Mutations in a nanobody designed against a Streptomyces barstar domain protein

The target is a barstar (barnase inhibitor) domain-containing protein from Streptomyces.

Target sequence: MPKKTPPTELVVDLRGRSFDTLDEFWDAVAGPLGLPEGFGRNPDALRDTLQAGGVSEVVDSYDVIVVHADKRGIFASRDHETRALRTAFAGRRSQLLAHPLS

Starting nanobody (the binder), numbered sequentially along the chain: EVQLVESGGGVVQPGGSLRLSCAASGFSISLATMYWYRQAAGIERELIASIIRRGNTKYVDSVKGRFTISRDNSENTMYLQMNSLRAEDTGLYYCAAAEYYEIDGSLYAGKGYWGQGTLVTVSS

Structure prediction before any mutation:
């Protein structure tokens, strides 16, 4: 019998890419996060997927979801939609990390 | 060729019931998360219910307690039992599937599929 495993992480690494629109971000994460084609493509739908489950078996199979991005394009913006996106990841089981370019 | 074919839509009075079916061919629904979406006129398609491979279900609040998603893997068919129907339930109902597979303990998304929709009209 295998031992009880520690919390598992799904890491989605988007560094090296620039996203000028949220549609480009949704296209990039749909595969890695196992999102269905009818996914609502908005921060509220993403929060529901990350917190409530029952939308993506990929997301549901991990304890923690971590997305890495460069701090450029939409991730260098302070606009409302980008802030809502960051908020959708802000929970005990998920993180969005926007890395400075240096 | 993969197909999802919905059936069971029709006209029903408020408070009535309908049972939708989604017959799958070309893949096994036992390898997929199955979904019901609906689309009312002038509104984007919305997810209303899902059932994952292990059988756990999820519903949006507006249908909880009234709708039940289920599947029969041996018949390769998914169902939506709709009770206590209301006028706002009127719309096109789509089934959808997202395949998942496991390699070395890790889960990966496979292909996704859509049906063509079946119309449900709730009116007096």
């Amino acid at each position: 019998m295998p031992k009880k495993t520690p919390p598992t992480e799904l890491v989605v690494d988007l560094r090296g890419r620039s996203f000028d629109t949220l549609d480009e971000f949704w296209d990039a994460v749909a595969g890695p996060l196992g999102l269905p084609e009818g996914f609502g493509r908005n921060p509220d739908a993403l929060r529901d997927t990350l917190q409530a489950g029952g939308v993506s078996e990929v997301v549901d199979s991990y304890d923690v979801i971590v997305v890495h991005a460069d701090k450029r394009g939409i991730f260098a913006s302070r606009d409302h939609e980008t802030r809502a996106l960051r908020t959708a990841f802000a929970g005990r089981r998920s993180q969005l990390l926007a890395h400075p370019l240096s | 060729e993969v197909q999802l074919v919905e059936s069971g839509g029709g006209v029903v009075q408020p408070g009535g019931s309908l049972r939708l079916s989604c017959a799958a061919s070309g893949f096994s629904i036992s390898l997929a998360t199955m979904y019901w979406y609906r689309q009312a006129a002038g509104i984007e398609r919305e997810l209303i219910a899902s059932i994952i491979r292990r059988g756990n279900t999820k519903y949006v609040d507006s249908v909880k307690g009234r709708f039940t998603i289920s599947r029969d893997n041996s018949e390769n068919t998914m169902y939506l039992q709709m009770n206590s129907l209301r006028a706002e339930d009127t719309g096109l109902y789509y089934c959808a599937a997202a395949e998942y597979y496991e390699i070395d303990g890790s889960l990966y998304a496979g292909k996704g599929y859509w049906g063509q929709g079946t119309l449900v009209t709730v009116s007096s």

All structures and binding effects described here are computed predictions, and none is a measurement.

Trial 1 introduces I52T, A98L, L107V and A109P into the starting binder and gives a large predicted gain, making this variant the running best. Binder Thr52 keeps the isoleucine's contact with target Glu57 and adds Gly54. Leu98 reaches target Pro36, whereas alanine had no steady partner. Val107 lies against target Glu57, Val58 and Ser61, where leucine met only Glu57, and Pro109 stays on target Gly34. A closer fit of the CDR2 and CDR3 loops probably underlies the gain, although this trial cannot apportion it among the mutations.

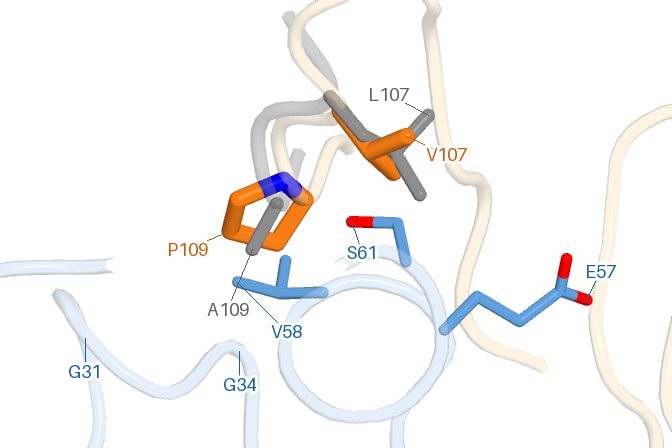
L107V and A109P near target Gly34, Glu57, Val58 and Ser61, with old side chains in gray, new ones in orange and target residues in blue. In every panel, a dashed line is a polar contact in that particular model; the discussion ignores those that don't recur across predictions.

In trial 2, T33I causes a large predicted loss. Binder Thr33, in CDR1, hydrogen-bonds to target Glu57. Isoleucine is similarly branched but has no hydroxyl, so it would put a nonpolar group beside the carboxylate. This explanation is an inference, because the variant cannot be placed reliably on the target.

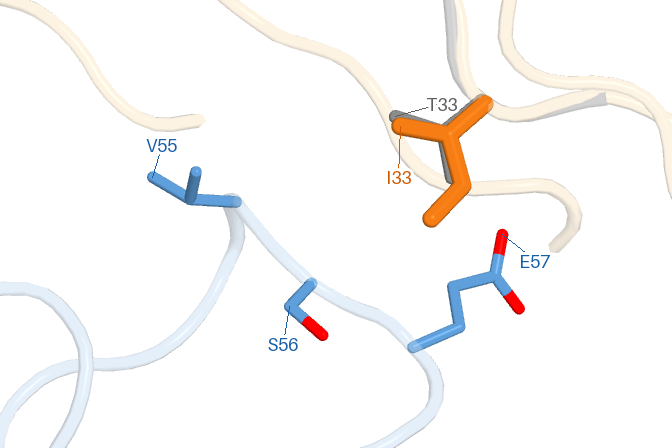
T33I overlaid on the earlier design's pose, with target Val55, Ser56 and Glu57.

Trial 3, S106R, leaves predicted binding essentially unchanged and is not carried forward. Binder Ser106 only grazes target Tyr62, and the much longer arginine makes similarly faint contact with target Leu10 and Tyr62. This CDR3 position appears to lie at the rim, where size and charge matter little.

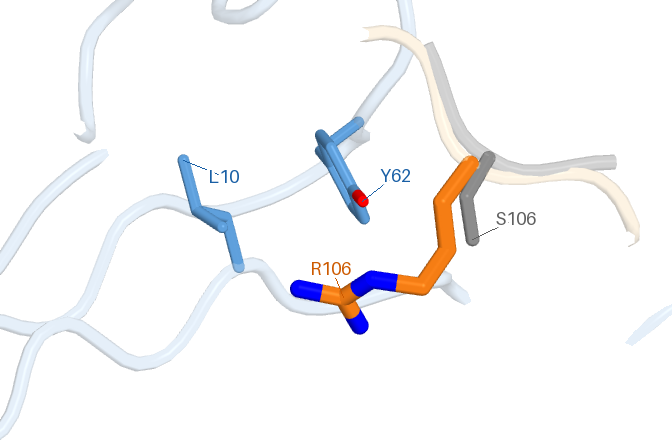
S106R beside target Leu10 and Tyr62.

Trial 4 combines T33I, Y35L, S50N and Y108F, and the result is a large predicted loss. In the running best, binder Tyr35 rests on target Pro36 and Val55 and hydrogen-bonds to the Val55 backbone, Ser50 bonds to the backbone of target Gly54, and Tyr108 brushes target Val58. The variant has no dependable pose for comparison. Leucine cannot supply the tyrosine's hydrogen bond, but T33I is already damaging alone, so the other mutations cannot be judged.

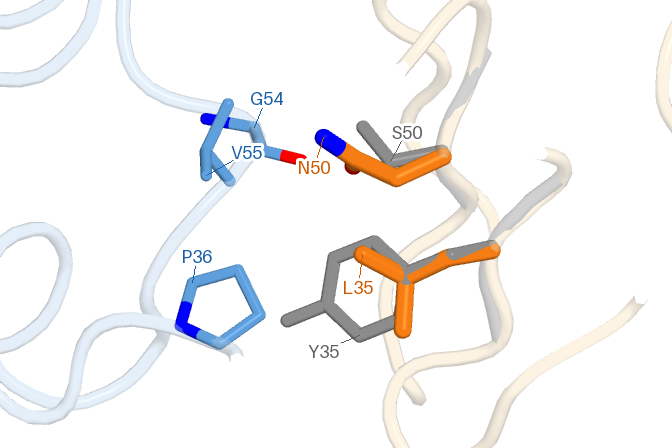
Y35L and S50N overlaid on the earlier design's pose, with target Pro36, Gly54 and Val55.

With R53T, R54Y, K58F and S106D, trial 5 shows no appreciable predicted change, and the running best stands. Binder Thr53 replaces the arginine's salt bridge to target Glu57 with a hydrogen bond and keeps the backbone bond. Tyr54, at a previously unengaged position, meets target Glu57, Asp60 and Ser61 and bonds to the serine. Phe58 gives up the lysine's salt bridge to target Asp48 and lies on Gly54 and Val55, while binder Asp106 bonds to target Tyr62. Elsewhere, binder Leu98 leaves target Pro36 and binder Tyr100 loses its bond to target Gly34, so the new contacts may simply offset those given up.

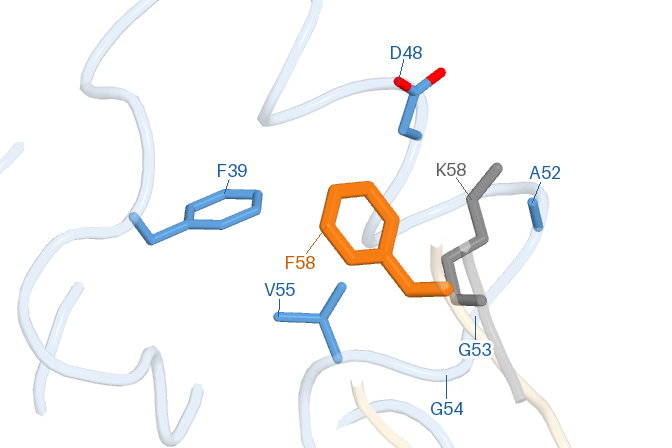
K58F near target Asp48, Gly54 and Val55.

Trial 6 makes A32G, L98F, Y100R and D104Y, at a large predicted loss. Binder Ala32 and Asp104 have little or no contact in the running best. By contrast, Leu98 touches target Pro36, and binder Tyr100 covers target Ser56, Glu57 and Val58 while hydrogen-bonding to the backbone at Gly34 and Glu57. The mutations at these engaged positions are the likelier causes, but the variant's placement is too uncertain to tell.

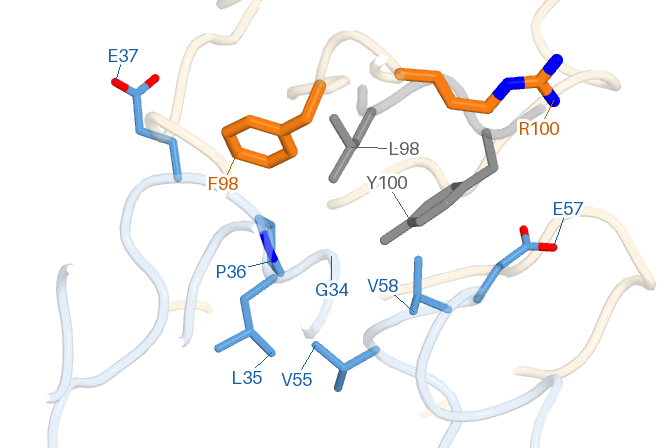
Y100R and L98F overlaid on the earlier design's pose, with target Gly34, Pro36, Glu57 and Val58.

R53E alone, in trial 7, brings a large predicted loss. Binder Arg53 forms a salt bridge with target Glu57, and glutamate would set one negative charge against another. No reliable complex emerges. Since the variant carrying neutral Thr53 held its ground in trial 5, repulsion is a more plausible cause than the missing salt bridge alone.

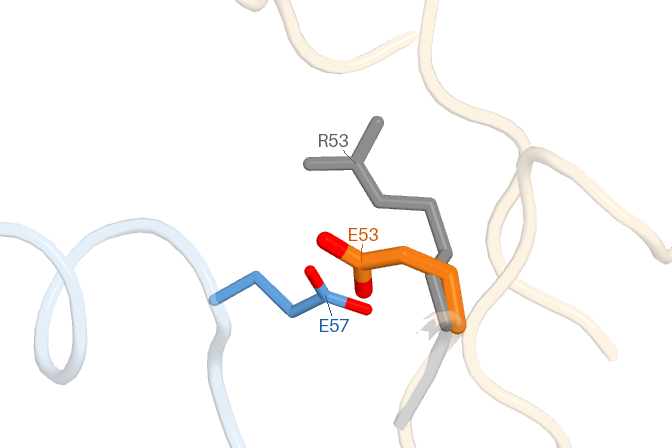
R53E overlaid on the earlier design's pose, with target Glu57.

Trial 8 restores a starting residue through V107L and incurs a large predicted loss. Leucine keeps the contact with target Glu57 but loses Val58 and Ser61. Binder Leu98 also parts from target Pro36, and binder Tyr100 from target Ser56. The compact valine seems to seat CDR3 against the target helix better than the longer leucine does. This reversal isolates one mutation from trial 1 and shows that it matters in the running best.

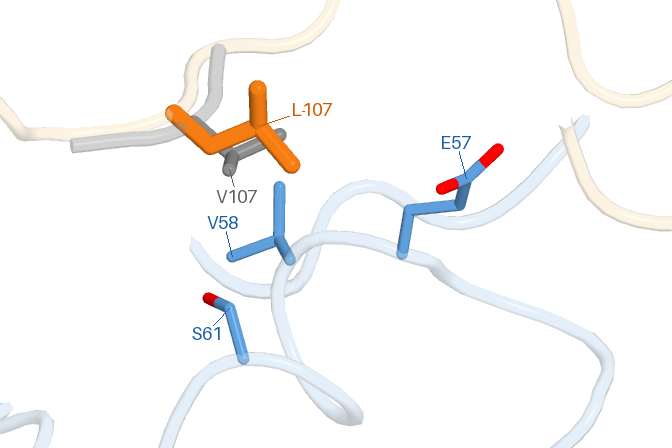
V107L against target Glu57, Val58 and Ser61.

In trial 9, R53S, Y100Q, V107I and Y108F together produce a large predicted loss. The mutations remove the binder's salt bridge to target Glu57, take away the aromatic ring over target Ser56 to Val58, and enlarge the side chain facing target Ser61. Any of these could contribute, and without a trustworthy pose or separate variants the trial singles out none.

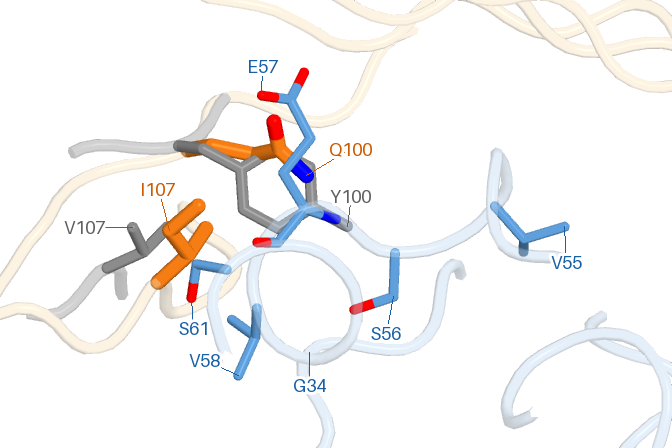
Y100Q and V107I overlaid on the earlier design's pose, with target Gly34, Glu57, Val58 and Ser61.

Trial 10 tests Y35E, and the predicted loss is large. Binder Tyr35 offers a ring to the nonpolar target residues Pro36 and Val55 and a hydrogen bond to the Val55 backbone. Glutamate lacks the ring and would bring negative charge to a nonpolar patch on an acidic surface. That mismatch may be why the variant finds no well-defined position.

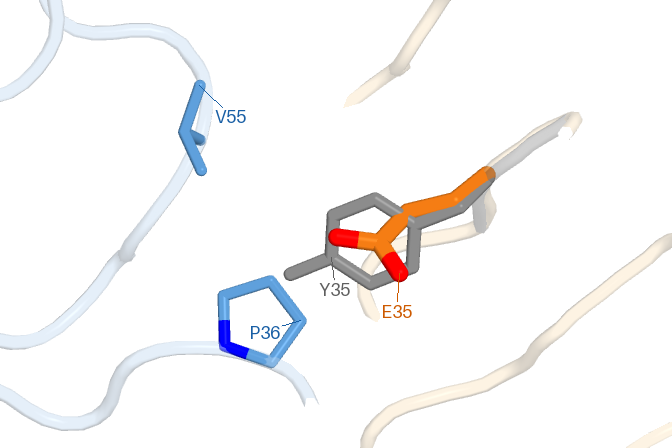
Y35E overlaid on the earlier design's pose, with target Pro36 and Val55.

Trial 11 takes Y100Q by itself and also yields a large predicted loss. Glutamine can form hydrogen bonds, but it has neither the reach nor the broad face with which binder Tyr100 spans target Gly34 and Ser56 to Val58. Its actual contacts remain unresolved, though this mutation would be enough to account for the outcome of trial 9.

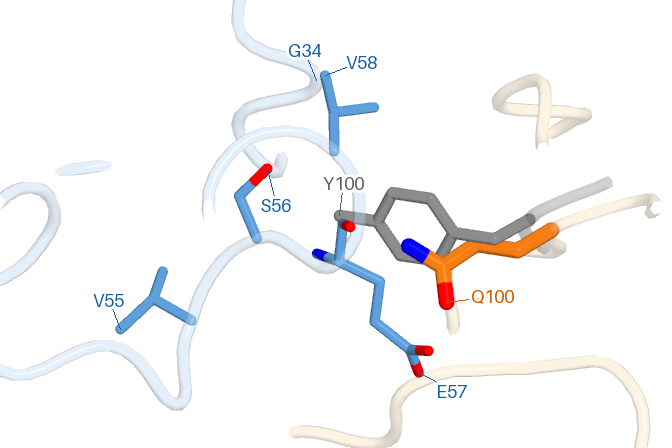
Y100Q overlaid on the earlier design's pose, with target Gly34, Ser56, Glu57 and Val58.

For Y100R, in trial 12, the prediction is again a large loss. Arginine might seem a natural partner for target Glu57, yet no convincing bound arrangement results. Positive charge apparently cannot replace the ring packing and backbone hydrogen bonds of binder Tyr100.

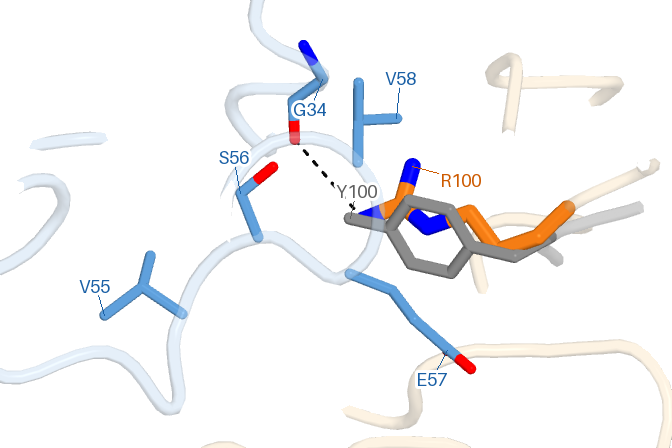
Y100R with target Gly34, Ser56, Glu57 and Val58.

Trial 13 joins R54E, K58T, L98V and Y100V and gives a predicted loss. Binder Glu54, like the arginine before it, has no steady partner. Thr58 trades the salt bridge with target Asp48 for a hydrogen bond to the backbone of target Gly54. Binder Val98 touches target Gly34, Leu35 and Pro36, but Val100 retains only packing against target Glu57. Removal of the tyrosine is a likely contributor, given trials 11 and 12, although it is not isolated here.

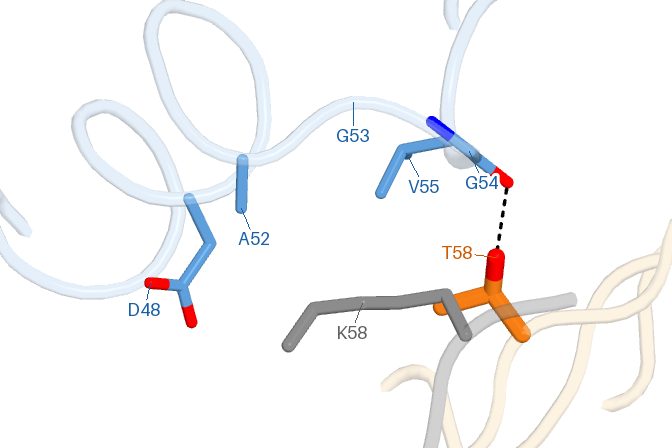
K58T near target Asp48, Ala52 and Gly54.

In trial 14, G112E gives a predicted gain and joins the running best. Binder Gly112, in CDR3, has no steady target contact, whereas glutamate lies along target Pro36 and Glu37 and hydrogen-bonds to the Glu37 backbone. There are apparent costs: the new carboxylate sits near that of target Glu37, binder Tyr37 loses its bond to that residue's backbone, and binder Trp114 no longer rests against it. The added packing and hydrogen bond seem to outweigh them.

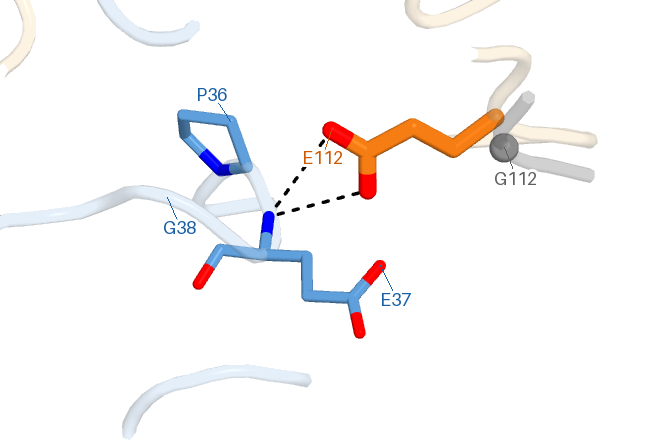
G112E beside target Pro36, Glu37 and Gly38.

Trial 15 adds K58Y, for a large predicted gain and a new running best. Binder Lys58, in CDR2, forms a salt bridge with target Asp48 and touches Ala52 and Gly54. Tyrosine still engages target Asp48, now through a hydrogen bond, and lies across Gly54 and Val55. A flat ring is well suited to the exposed backbone of a glycine. Phenylalanine reached the same loop in trial 5 without bonding to Asp48, which suggests that the hydroxyl helps, although the other differences between those variants blur the comparison.

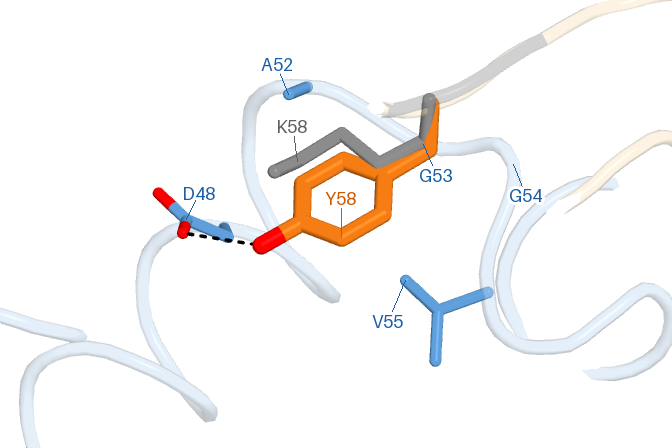
K58Y near target Asp48, Gly54 and Val55.

V107K, in trial 16, leads to a predicted loss. The binder's new lysine forms a salt bridge with target Glu57 but gives up the valine's contacts with target Val58 and Ser61. As with leucine, the longer side chain touches less of the helix, suggesting that fit counts for more here than complementary charge.

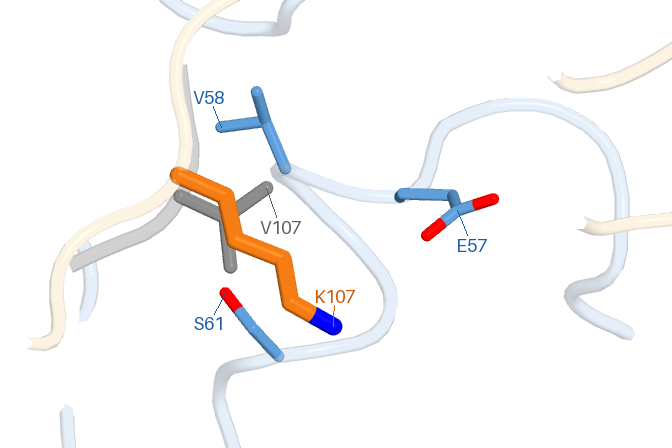
V107K against target Glu57, Val58 and Ser61.

Trial 17 makes P109T with no clear predicted effect, so the proline stays. Threonine contacts target Gly34 just as proline and the original alanine do. The rigid ring therefore seems dispensable at this binder position.

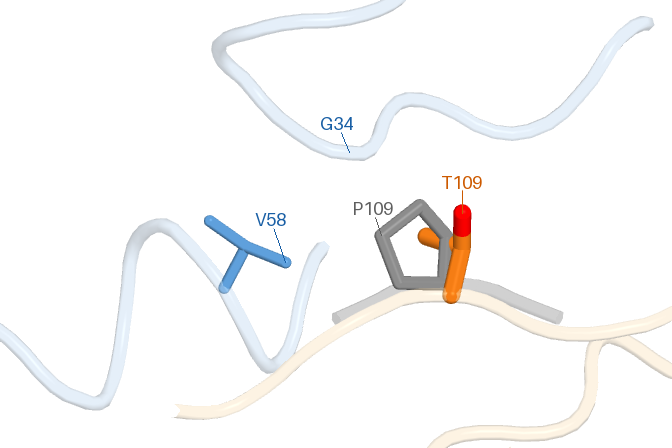
P109T near target Gly34 and Val58.

Trial 18, E112D, results in a large predicted loss. Shorter by a methylene group, binder Asp112 remains near the negative charge of target Glu37 but loses the backbone hydrogen bond and the packing against Pro36 and Glu37. Binder Tyr37 and Arg45 pick up contacts with target Glu37, while the hydrogen bonds from binder Trp114 to that residue and from binder Tyr58 to target Asp48 disappear. Aspartate appears to carry the electrostatic cost of glutamate without the reach that repays it.

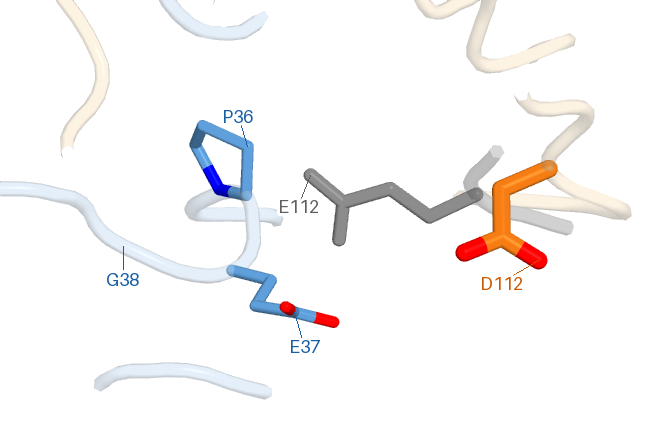
E112D beside target Pro36, Glu37 and Gly38.

In trial 19, Y100L produces a large predicted loss. Leucine still touches target Glu57, but it misses Ser56 and Val58, and the hydrogen bonds to the target backbone are gone. Binder Tyr35 and Leu47 also lose their packing against target Val55, as does binder Leu98 against target Pro36. Hydrophobicity alone seems insufficient to replace the tyrosine's shape and polar tip.

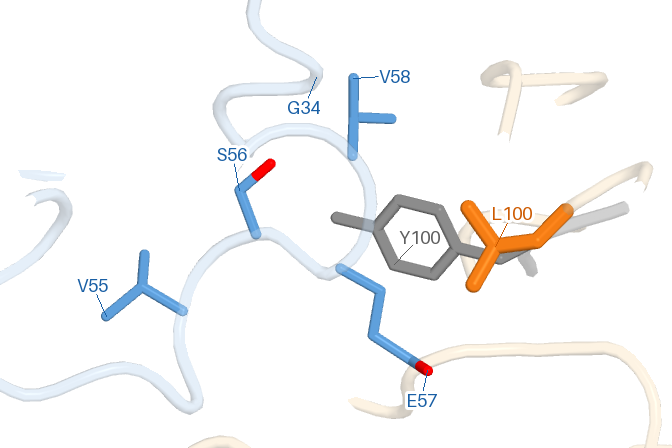
Y100L with target Gly34, Ser56, Glu57 and Val58.

The best design overall is that of trial 15, carrying I52T, K58Y, A98L, L107V, A109P and G112E. It shows a large predicted gain over the start, and its interface is modelled with confidence.

Final sequence: EVQLVESGGGVVQPGGSLRLSCAASGFSISLATMYWYRQAAGIERELIASITRRGNTYYVDSVKGRFTISRDNSENTMYLQMNSLRAEDTGLYYCAALEYYEIDGSVYPGKEYWGQGTLVTVSS

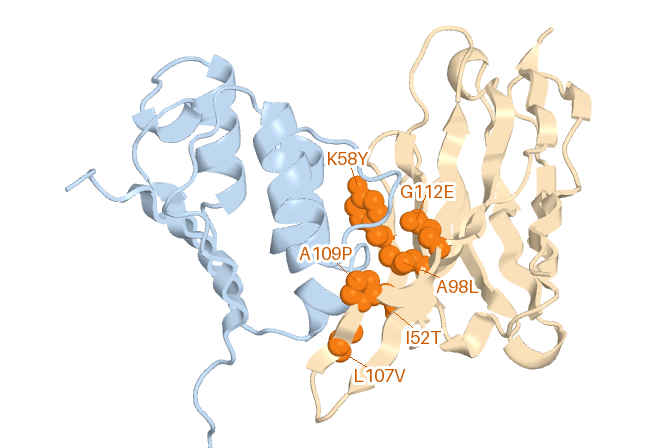
The whole final complex, with the target in pale blue, the binder in pale orange and side chains that differ from the start as orange spheres.

Against this target, the predictions favor side chains that combine close packing with hydrogen bonds, often to exposed backbone. Binder tyrosines do much of this work: Tyr35 at target Pro36 and Val55, Tyr58 at target Asp48, Gly54 and Val55, and Tyr100 between target Gly34 and Ser56 to Val58. Target Glu57 is best served by polar partners, namely the hydroxyl of binder Thr33 and an arginine, or possibly a threonine, at position 53. Length matters at binder position 107, where compact valine fits the helix, and at 112, where glutamate reaches the backbone of target Glu37. Binder Thr52 and Leu98 add packing whose separate value is untested, while positions 106 and 109 tolerate the substitutions tried.

The predictions disfavor acidic residues at binder positions 35 and 53, isoleucine at 33, longer side chains at 107, aspartate at 112 and every tested replacement of Tyr100. Although the site is acidic, they also argue against adding positive charge at the expense of a close fit.